Designing a nanobody against a tetratricopeptide repeat protein

The target is a tetratricopeptide repeat-containing protein from Archangiaceae: MRGRQRRTLDDLLREADLRENDGIFLRATALWKWALWLEPKRTELHERLASTYERMDLRIEAREHLRKAASHYTILGDVDRLVRTMERLQVLSPGK

The starting binder is a nanobody (VHH): EVQLVESGGGLVQAGGSLRLSCVASGIDIRGNPLAWYRQPPGNERDWVATILDGRTVYADSVKGRFTVSRDNAKNTLYLQMNSLEPEDTATYYCWDIEDDIWGQGTLVTVSS

This is the structural model for those sequences.
Amino acid sequence: MRGRQRRTLDDLLREADLRENDGIFLRATALWKWALWLEPKRTELHERLASTYERMDLRIEAREHLRKAASHYTILGDVDRLVRTMERLQVLSPGK
Amino acid sequence: EVQLVESGGGLVQAGGSLRLSCVASGIDIRGNPLAWYRQPPGNERDWVATILDGRTVYADSVKGRFTVSRDNAKNTLYLQMNSLEPEDTATYYCWDIEDDIWGQGTLVTVSS
């Protein structure tokens, strides 16, 4: 019974990558969000969502996820990821 | 609407100190991540520090010399800059990451 229909995080991440590579972006975002719902502390998934939204030309959605990632990296003290994330936000700023 | 206004910039000699202020309106600074950036003349904006809920992270170039603090009653973020070097010359900005709002900046000039 351990093999019942519960999807593992790894299954969701693998399928999300496949859908994104196939250009099925709406399904990829849904799978990334499902993974985040299962493990809300997986901050890198906000970065994955942001990248997929950028490919869809949905800048507002991309920036919202980058802001969440930056907030989480500040709390974690992850300087390298914080700086990278804030640089991505600057590139997507409305004034650009 | 969210607004950020920087002040406290000016001319200071190398080795000196200066305190910058960023007055926020439309947000509670305790709840939002805020950052200090600086733009040296003729260069891109560089990250200086970020603060959220009493945790502060600094760029290596300023660690140990700059300190971020806040006054919650005045909804104001501070940047205390000590041991200033000519390379610290820049326009300093505060940034509300969640709302993507920048202040207009305050100029700091450090002379040798």
């Amino acid at each position: 019974m351990r093999g019942r229909q519960r999807r593992t995080l790894d299954d969701l991440l693998r399928e999300a990558d496949l859908r994104e590579n196939d250009g099925i972006f709406l399904r990829a975002t849904a799978l990334w969000k499902w993974a985040l719902w299962l493990e809300p502390k997986r901050t890198e998934l906000h970065e994955r969502l942001a990248s997929t939204y950028e490919r869809m030309d949905l800048r507002i959605e991309a920036r919202e996820h980058l802001r969440k990632a930056a907030s989480h990296y500040t709390i974690l003290g992850d300087v390298d990821r914080l700086v990278r994330t804030m640089e991505r936000l600057q590139v997507l700023s409305p004034g650009k | 609407e969210v607004q950020l206004v920087e002040s406290g910039g000016g001319l200071v000699q190398a080795g000196g100190s200066l305190r910058l202020s960023c007055v926020a309106s439309g947000i509670d600074i305790r709840g939002n991540p805020l950052a200090w950036y600086r733009q040296p003349p003729g260069n891109e904006r560089d990250w200086v520090a970020t603060i959220l809920d009493g945790r502060t992270v600094y760029a290596d170039s300023v660690k140990g010399r700059f300190t971020v603090s806040r006054d919650n009653a005045k909804n104001t973020l501070y940047l205390q800059m000590n041991s200033l070097e000519p390379e610290d010359t820049a326009t300093y900005y505060c940034w509300d990451i969640e709302d993507d709002i920048w202040g207009q900046g305050t100029l700091v000039t450090v002379s040798s």

The site is a mostly helical stretch of the target, from Arg63 to Pro94, with a mix of charged, polar and hydrophobic side chains. All structures and outcomes here are computed predictions, and none comes from an experiment. Residues are numbered sequentially along each chain, not by an antibody scheme.

Every substitution is in the binder, and each design is compared with its parent, the best design so far. The first parent is the starting nanobody, which has no reliable modelled position on the target, so its residues have no contacts to report.

What happens with asparagine in place of Leu52, in the CDR2 loop, and valine in place of Asp100, in CDR3? Predicted binding is reduced, and the parent stays. One position becomes polar while the other loses a negative charge, but the binder is still not reliably placed, so no contact explains the result.

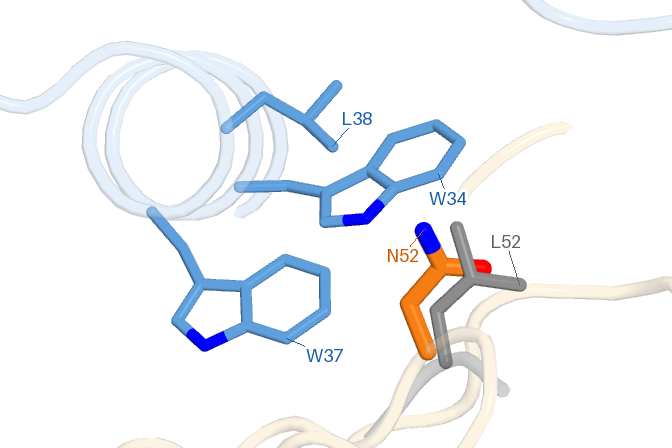
Asparagine (orange) in place of Leu52 (gray) is shown with target Trp34, Trp37 and Leu38 (blue), the parent overlaid on the new pose. Only one of the repeated predictions is pictured each time, with dashes for its possible hydrogen bonds; the text follows the consensus of the predictions, so the two can differ.

How does a design fare with leucine in place of Ala35, in CDR1, and alanine in place of Glu98, in CDR3? The pair is expected to hurt and is dropped. It adds bulk at one position and removes an acid at the other, and without a dependable pose either could be responsible.

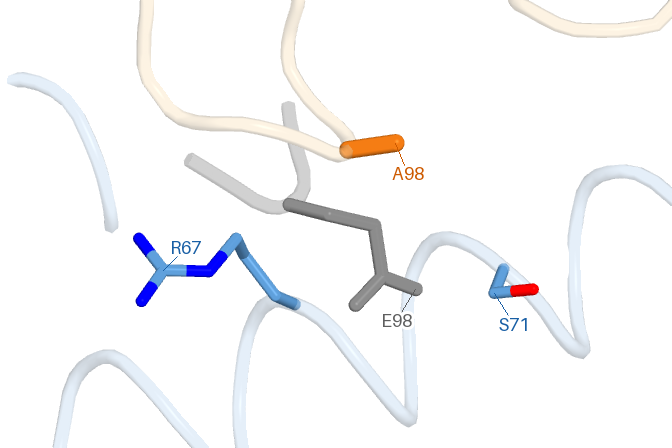
Alanine in place of Glu98 is shown with target Arg67 and Ser71.

What about threonine in place of Glu98 and glutamate in place of Asp100? This is predicted to be harmful, so neither is kept. CDR3 loses one acidic side chain and has another lengthened, though what they would touch remains uncertain.

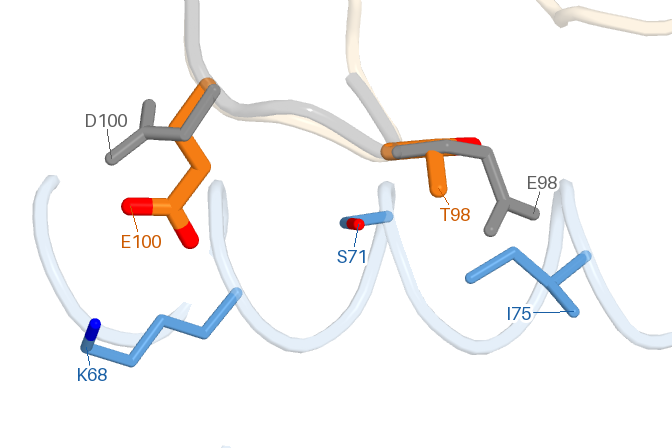
Threonine in place of Glu98 and glutamate in place of Asp100 appear with target Lys68, Ser71 and Ile75, the parent overlaid on the new pose.

What follows from lysine in place of Arg55 and histidine in place of Val57, both in CDR2? Predicted binding is reduced, and the parent stands. Lysine preserves the positive charge, while histidine puts a polar ring where a small hydrophobic group was. The modelled complex is too uncertain to supply a reason.

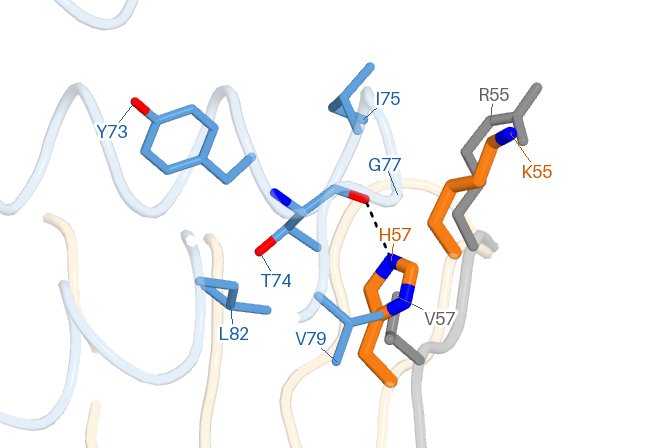
Lysine in place of Arg55 and histidine in place of Val57 appear with target Thr74, Ile75, Val79 and Leu82.

What does glutamate in place of Thr50, in CDR2, do? It is expected to hurt and is set aside. As the only substitution, it suggests that a longer, charged side chain suits this position less well than threonine, although there are no trustworthy contacts to show why.

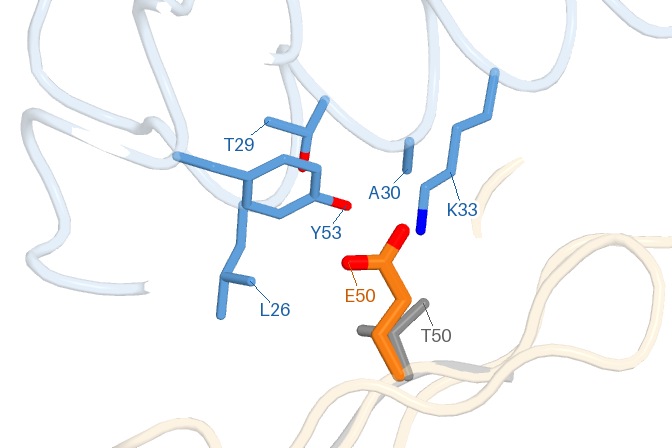
Glutamate in place of Thr50 appears with target Leu26, Thr29, Ala30, Lys33 and Tyr53, the parent overlaid on the new pose.

How does histidine in place of Val57 combine with glutamate in place of Asp100? The combination is predicted to be harmful and is discarded. Both side chains grow, but the binder finds no convincing position and their effects cannot be separated.

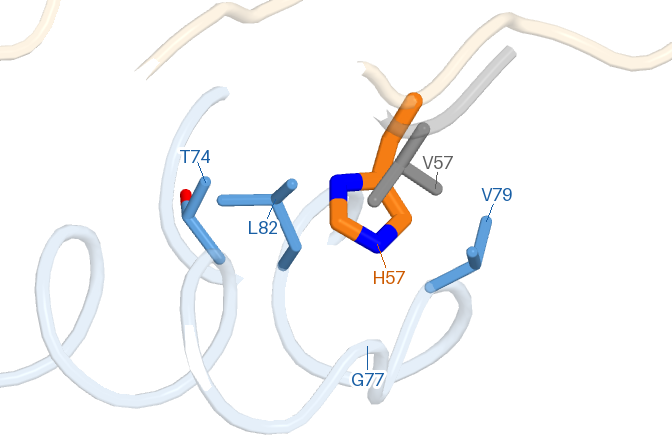
Histidine in place of Val57 is shown with target Thr74, Gly77, Val79 and Leu82.

What if the binder has aspartate in place of Leu52 and leucine in place of Asp100? Predicted binding is reduced, leaving the parent as it is. An acid and a hydrophobic side chain trade places between CDR2 and CDR3, with no reliable pose to account for the loss.

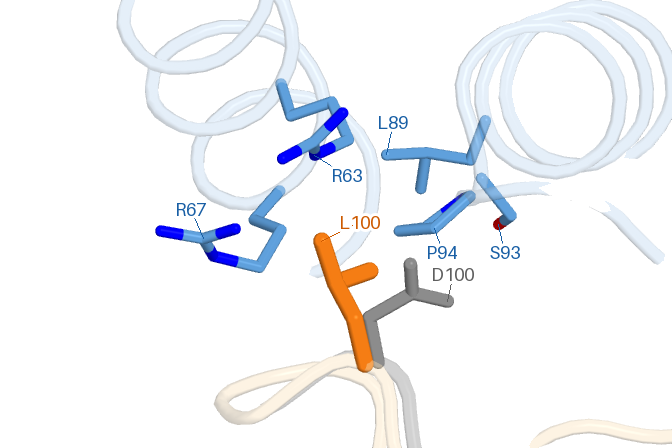
Leucine in place of Asp100 is shown with target Arg63, Arg67, Leu89, Ser93 and Pro94.

What comes of leucine in place of Trp95 and glutamine in place of Glu98? Together they are expected to hurt, and neither carries forward. CDR3 gives up a broad aromatic ring and a negative charge, but the placement is too doubtful to say which matters.

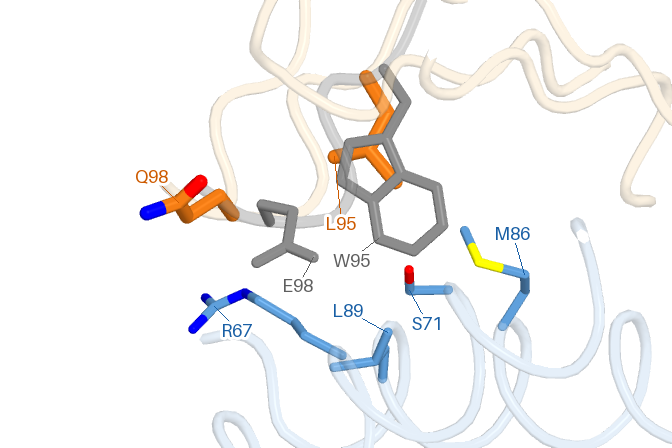
Leucine in place of Trp95 and glutamine in place of Glu98 appear with target Arg67, Ser71, Met86 and Leu89.

How about arginine in place of Pro33, in CDR1, and asparagine in place of Trp95? The pair is predicted to be harmful, so the starting nanobody remains the parent. Two largely nonpolar side chains turn charged or polar, and again there are no dependable contacts to interpret.

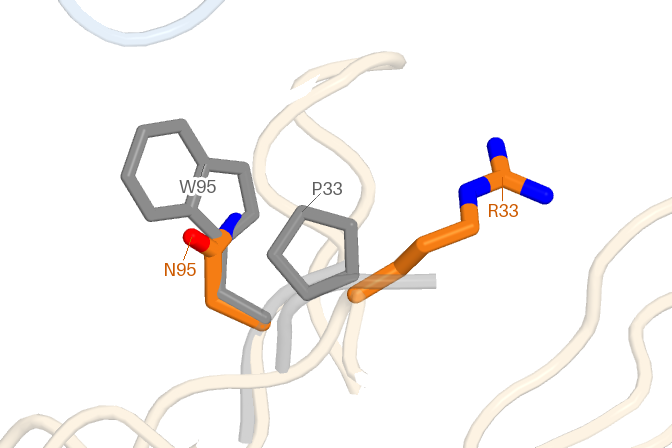
Arginine in place of Pro33 and asparagine in place of Trp95 appear with the parent overlaid on the new pose and no target residue near enough to draw.

What happens with leucine in place of Pro33 and valine in place of Leu52? Predicted binding is greatly improved, and this design becomes the parent. The binder now takes a credible pose, with Leu33 resting against target Arg67, Ala70 and Ser71, and Val52 against target Thr74 and Ile75.

These target residues lie along successive turns of a helix. Leucine plausibly fills the space over the small alanine and serine, while compact valine fits beside the branched threonine and isoleucine. Removing proline may also free the CDR1 backbone. The substitutions arrive together, so neither can take the credit alone.

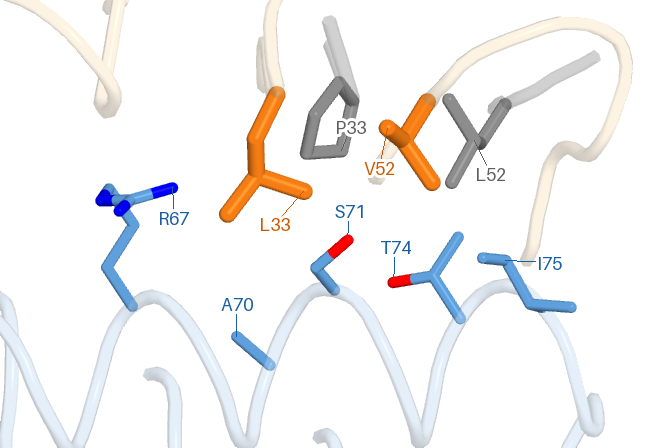
Leucine in place of Pro33 and valine in place of Leu52 appear with target Arg67, Ala70, Ser71, Thr74 and Ile75.

What does tryptophan in place of Ile97 do? In the parent, this CDR3 isoleucine lies against target Met86 and Leu89, and its backbone hydrogen-bonds to target Arg63. The substitution is expected to hurt badly and is dropped.

Trp97 touches target Arg63, Arg67 and Leu89, but lacks the hydrogen bond and the Met86 contact. Binder Leu33 trades target Ala70 and Ser71 for Met86, and binder Thr50 loses target Thr74. The ring is probably too bulky to fit without disturbing the other loops' contacts.

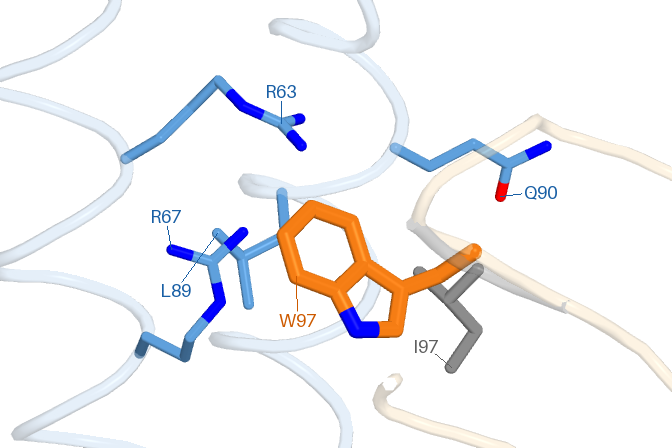
Tryptophan in place of Ile97 appears with target Arg63, Arg67, Leu89 and Gln90, the parent overlaid on the new pose.

What about leucine in place of Thr50, which sits against target Thr74? Predicted binding is sharply reduced, and threonine stays.

Leu50 reaches target Leu82 and Met86 instead, and the pose shifts. Binder Val52 gains target Ala70 and Leu82, and binder Asp53 hydrogen-bonds to target Ser71. However, binder Leu33 leaves target Ala70 and Ser71, and the binder's framework Tyr37 leaves target Met86. The larger side chain seems to find hydrophobic partners at the expense of the overall fit.

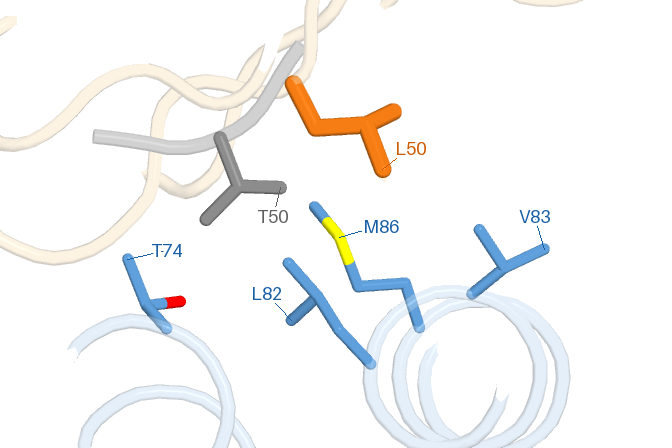
Leucine in place of Thr50 is shown with target Thr74, Leu82, Val83 and Met86.

How does a design fare with aspartate in place of Val57 and aspartate in place of Glu98? The parent's Val57 nestles against target Thr74, Val79 and Leu82, while its Glu98 lies along target Arg67 and forms a salt bridge with it. The pair is predicted to be very harmful and is discarded.

The binder no longer has a reliable pose. A charge at position 57 would face a mostly hydrophobic patch, and the shorter acid at 98 may struggle to reach the arginine. Either or both could explain the loss.

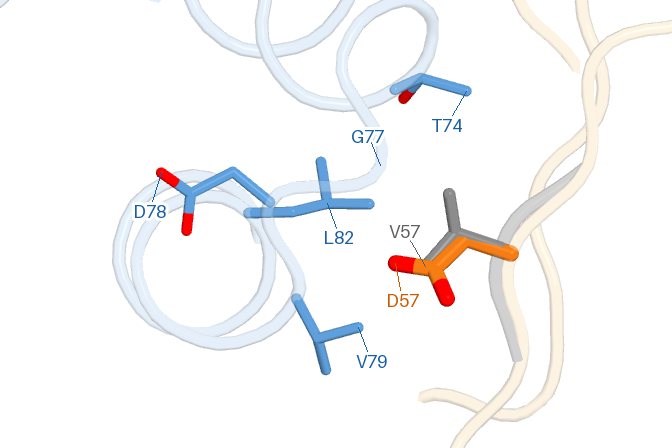
Aspartate in place of Val57 appears with target Thr74, Asp78, Val79 and Leu82, the variant overlaid on the parent's pose.

What follows from methionine in place of Leu33 and serine in place of Asp100? Leu33 touches target Arg67, Ala70 and Ser71. Asp100 rests against target Arg63 in a salt bridge and hydrogen-bonds to target Ser93. Predicted binding is greatly reduced, so the parent stands.

Met33 keeps target Ala70 and Ser71 but not Arg67. Ser100 hydrogen-bonds to target Arg63 and touches target Pro94, without the salt bridge or the Ser93 bond. Elsewhere, binder Thr50 loses target Thr74, binder Val52 loses target Ile75, and binder Ile97 loses its backbone bond to target Arg63. Neutral serine is probably a poorer partner for arginine, though the longer methionine may share the blame.

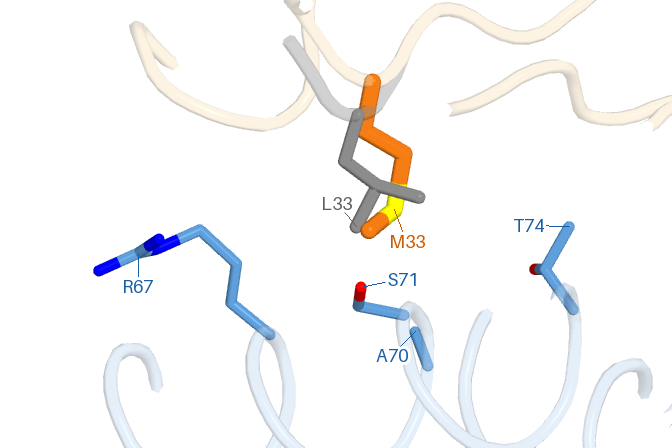
Methionine in place of Leu33 is shown with target Arg67, Ala70, Ser71 and Thr74.

What comes of tryptophan in place of Glu98, the salt-bridge partner of target Arg67? It is expected to hurt severely and is not kept. The binder can no longer be placed with confidence. Tryptophan can stack against arginine but cannot balance its charge, so the likely cause is the missing acid, the added bulk or both.

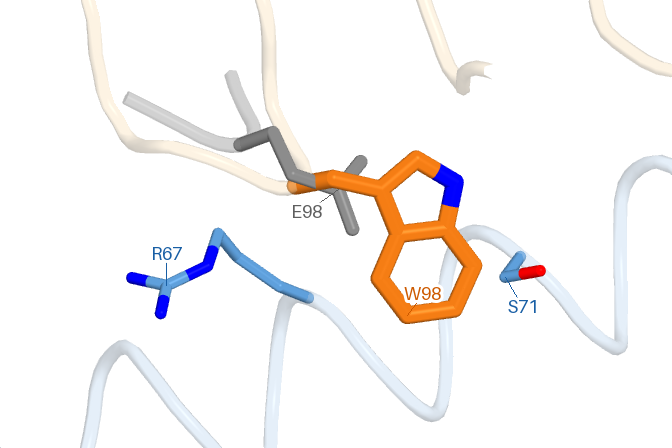
Tryptophan in place of Glu98 is shown with target Arg67 and Ser71.

What if the binder has lysine in place of Thr50 and glutamine in place of Glu98? The old residues meet target Thr74 and Arg67, respectively. This is predicted to be very harmful, and the parent stays.

No dependable pose remains. Lysine would bring a long, charged side chain near hydrophobic target residues, and glutamine has glutamate's shape without its charge. The effects cannot be separated, but the result fits the other designs that alter either position.

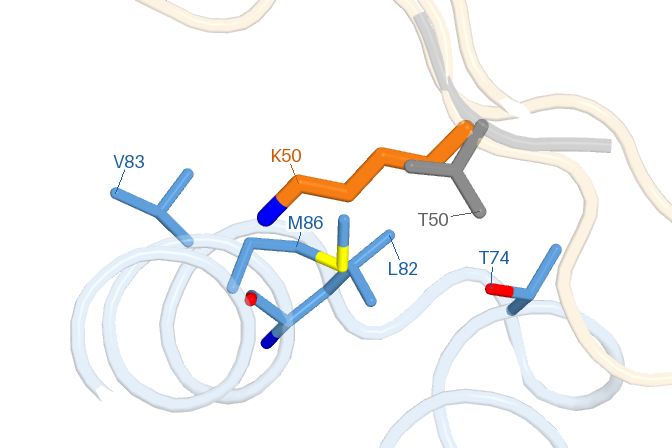
Lysine in place of Thr50 appears with target Thr74, Leu82, Val83 and Met86, the variant overlaid on the parent's pose.

What does lysine in place of Arg55 do? The arginine leans on target Ile75 and hydrogen-bonds to its backbone. Predicted binding is improved, and the substitution is kept.

Lys55 gives up the hydrogen bond but touches both target Thr74 and Ile75, while binder Val52 gains target Ser71. The slimmer side chain may let CDR2 settle more snugly on the helix. The earlier design with this lysine also carries His57 and lacks Leu33 and Val52, so its reduced predicted binding may reflect that different setting.

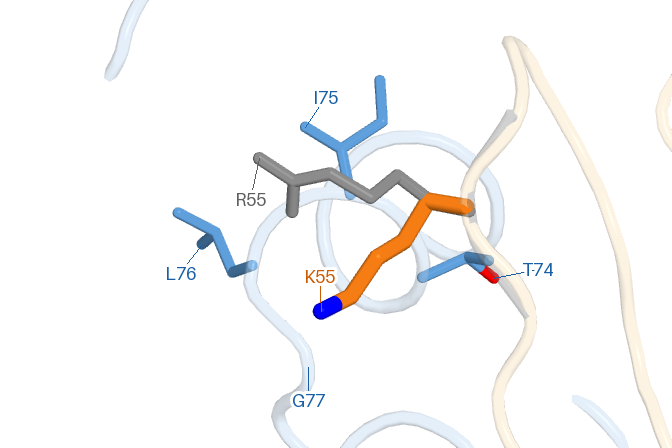
Lysine in place of Arg55 is shown with target Thr74, Ile75, Leu76 and Gly77.

The best design overall has leucine in place of Pro33, valine in place of Leu52 and lysine in place of Arg55. Its predicted binding is greatly improved over the start, and its interface is modelled with moderate confidence.

Its sequence is: EVQLVESGGGLVQAGGSLRLSCVASGIDIRGNLLAWYRQPPGNERDWVATIVDGKTVYADSVKGRFTVSRDNAKNTLYLQMNSLEPEDTATYYCWDIEDDIWGQGTLVTVSS

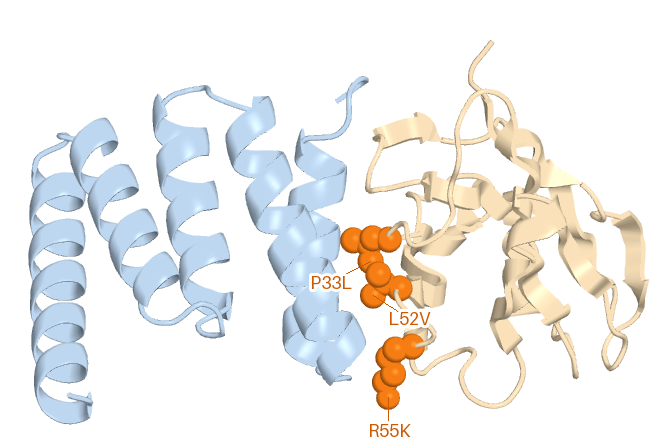
The whole final complex shows the target in pale blue and the binder in pale orange, with side chains that differ from the start as orange spheres.

What, then, does this target want from a binder? The predictions favor modestly sized side chains along the target helix from Ala70 to Ile75. The binder supplies hydrophobic Leu33 and Val52, supported as a pair, along with small Thr50 and slender Lys55. Its Val57 extends the nonpolar contact to target Val79 and Leu82.

The target's hydrophobic surface continues through Val83, Met86 and Leu89, covered by binder Ile97 and the aromatic Tyr37, Trp47 and Trp95. Binder Trp102 adds a hydrogen bond to target Ser93. The case for these aromatics rests mainly on modelled contacts, since none is varied alone. Beside this surface, the predictions favor acids in CDR3, with Glu98 facing target Arg67 and Asp100 facing target Arg63.

The predictions weigh most clearly against larger or charged side chains at binder position 50 and tryptophan at 97 or 98. Paired substitutions also caution against polar residues at 57 and against changing the length or charge of the acids at 98 and 100. Overall, they favor close-fitting hydrophobic contact flanked by salt bridges over added bulk.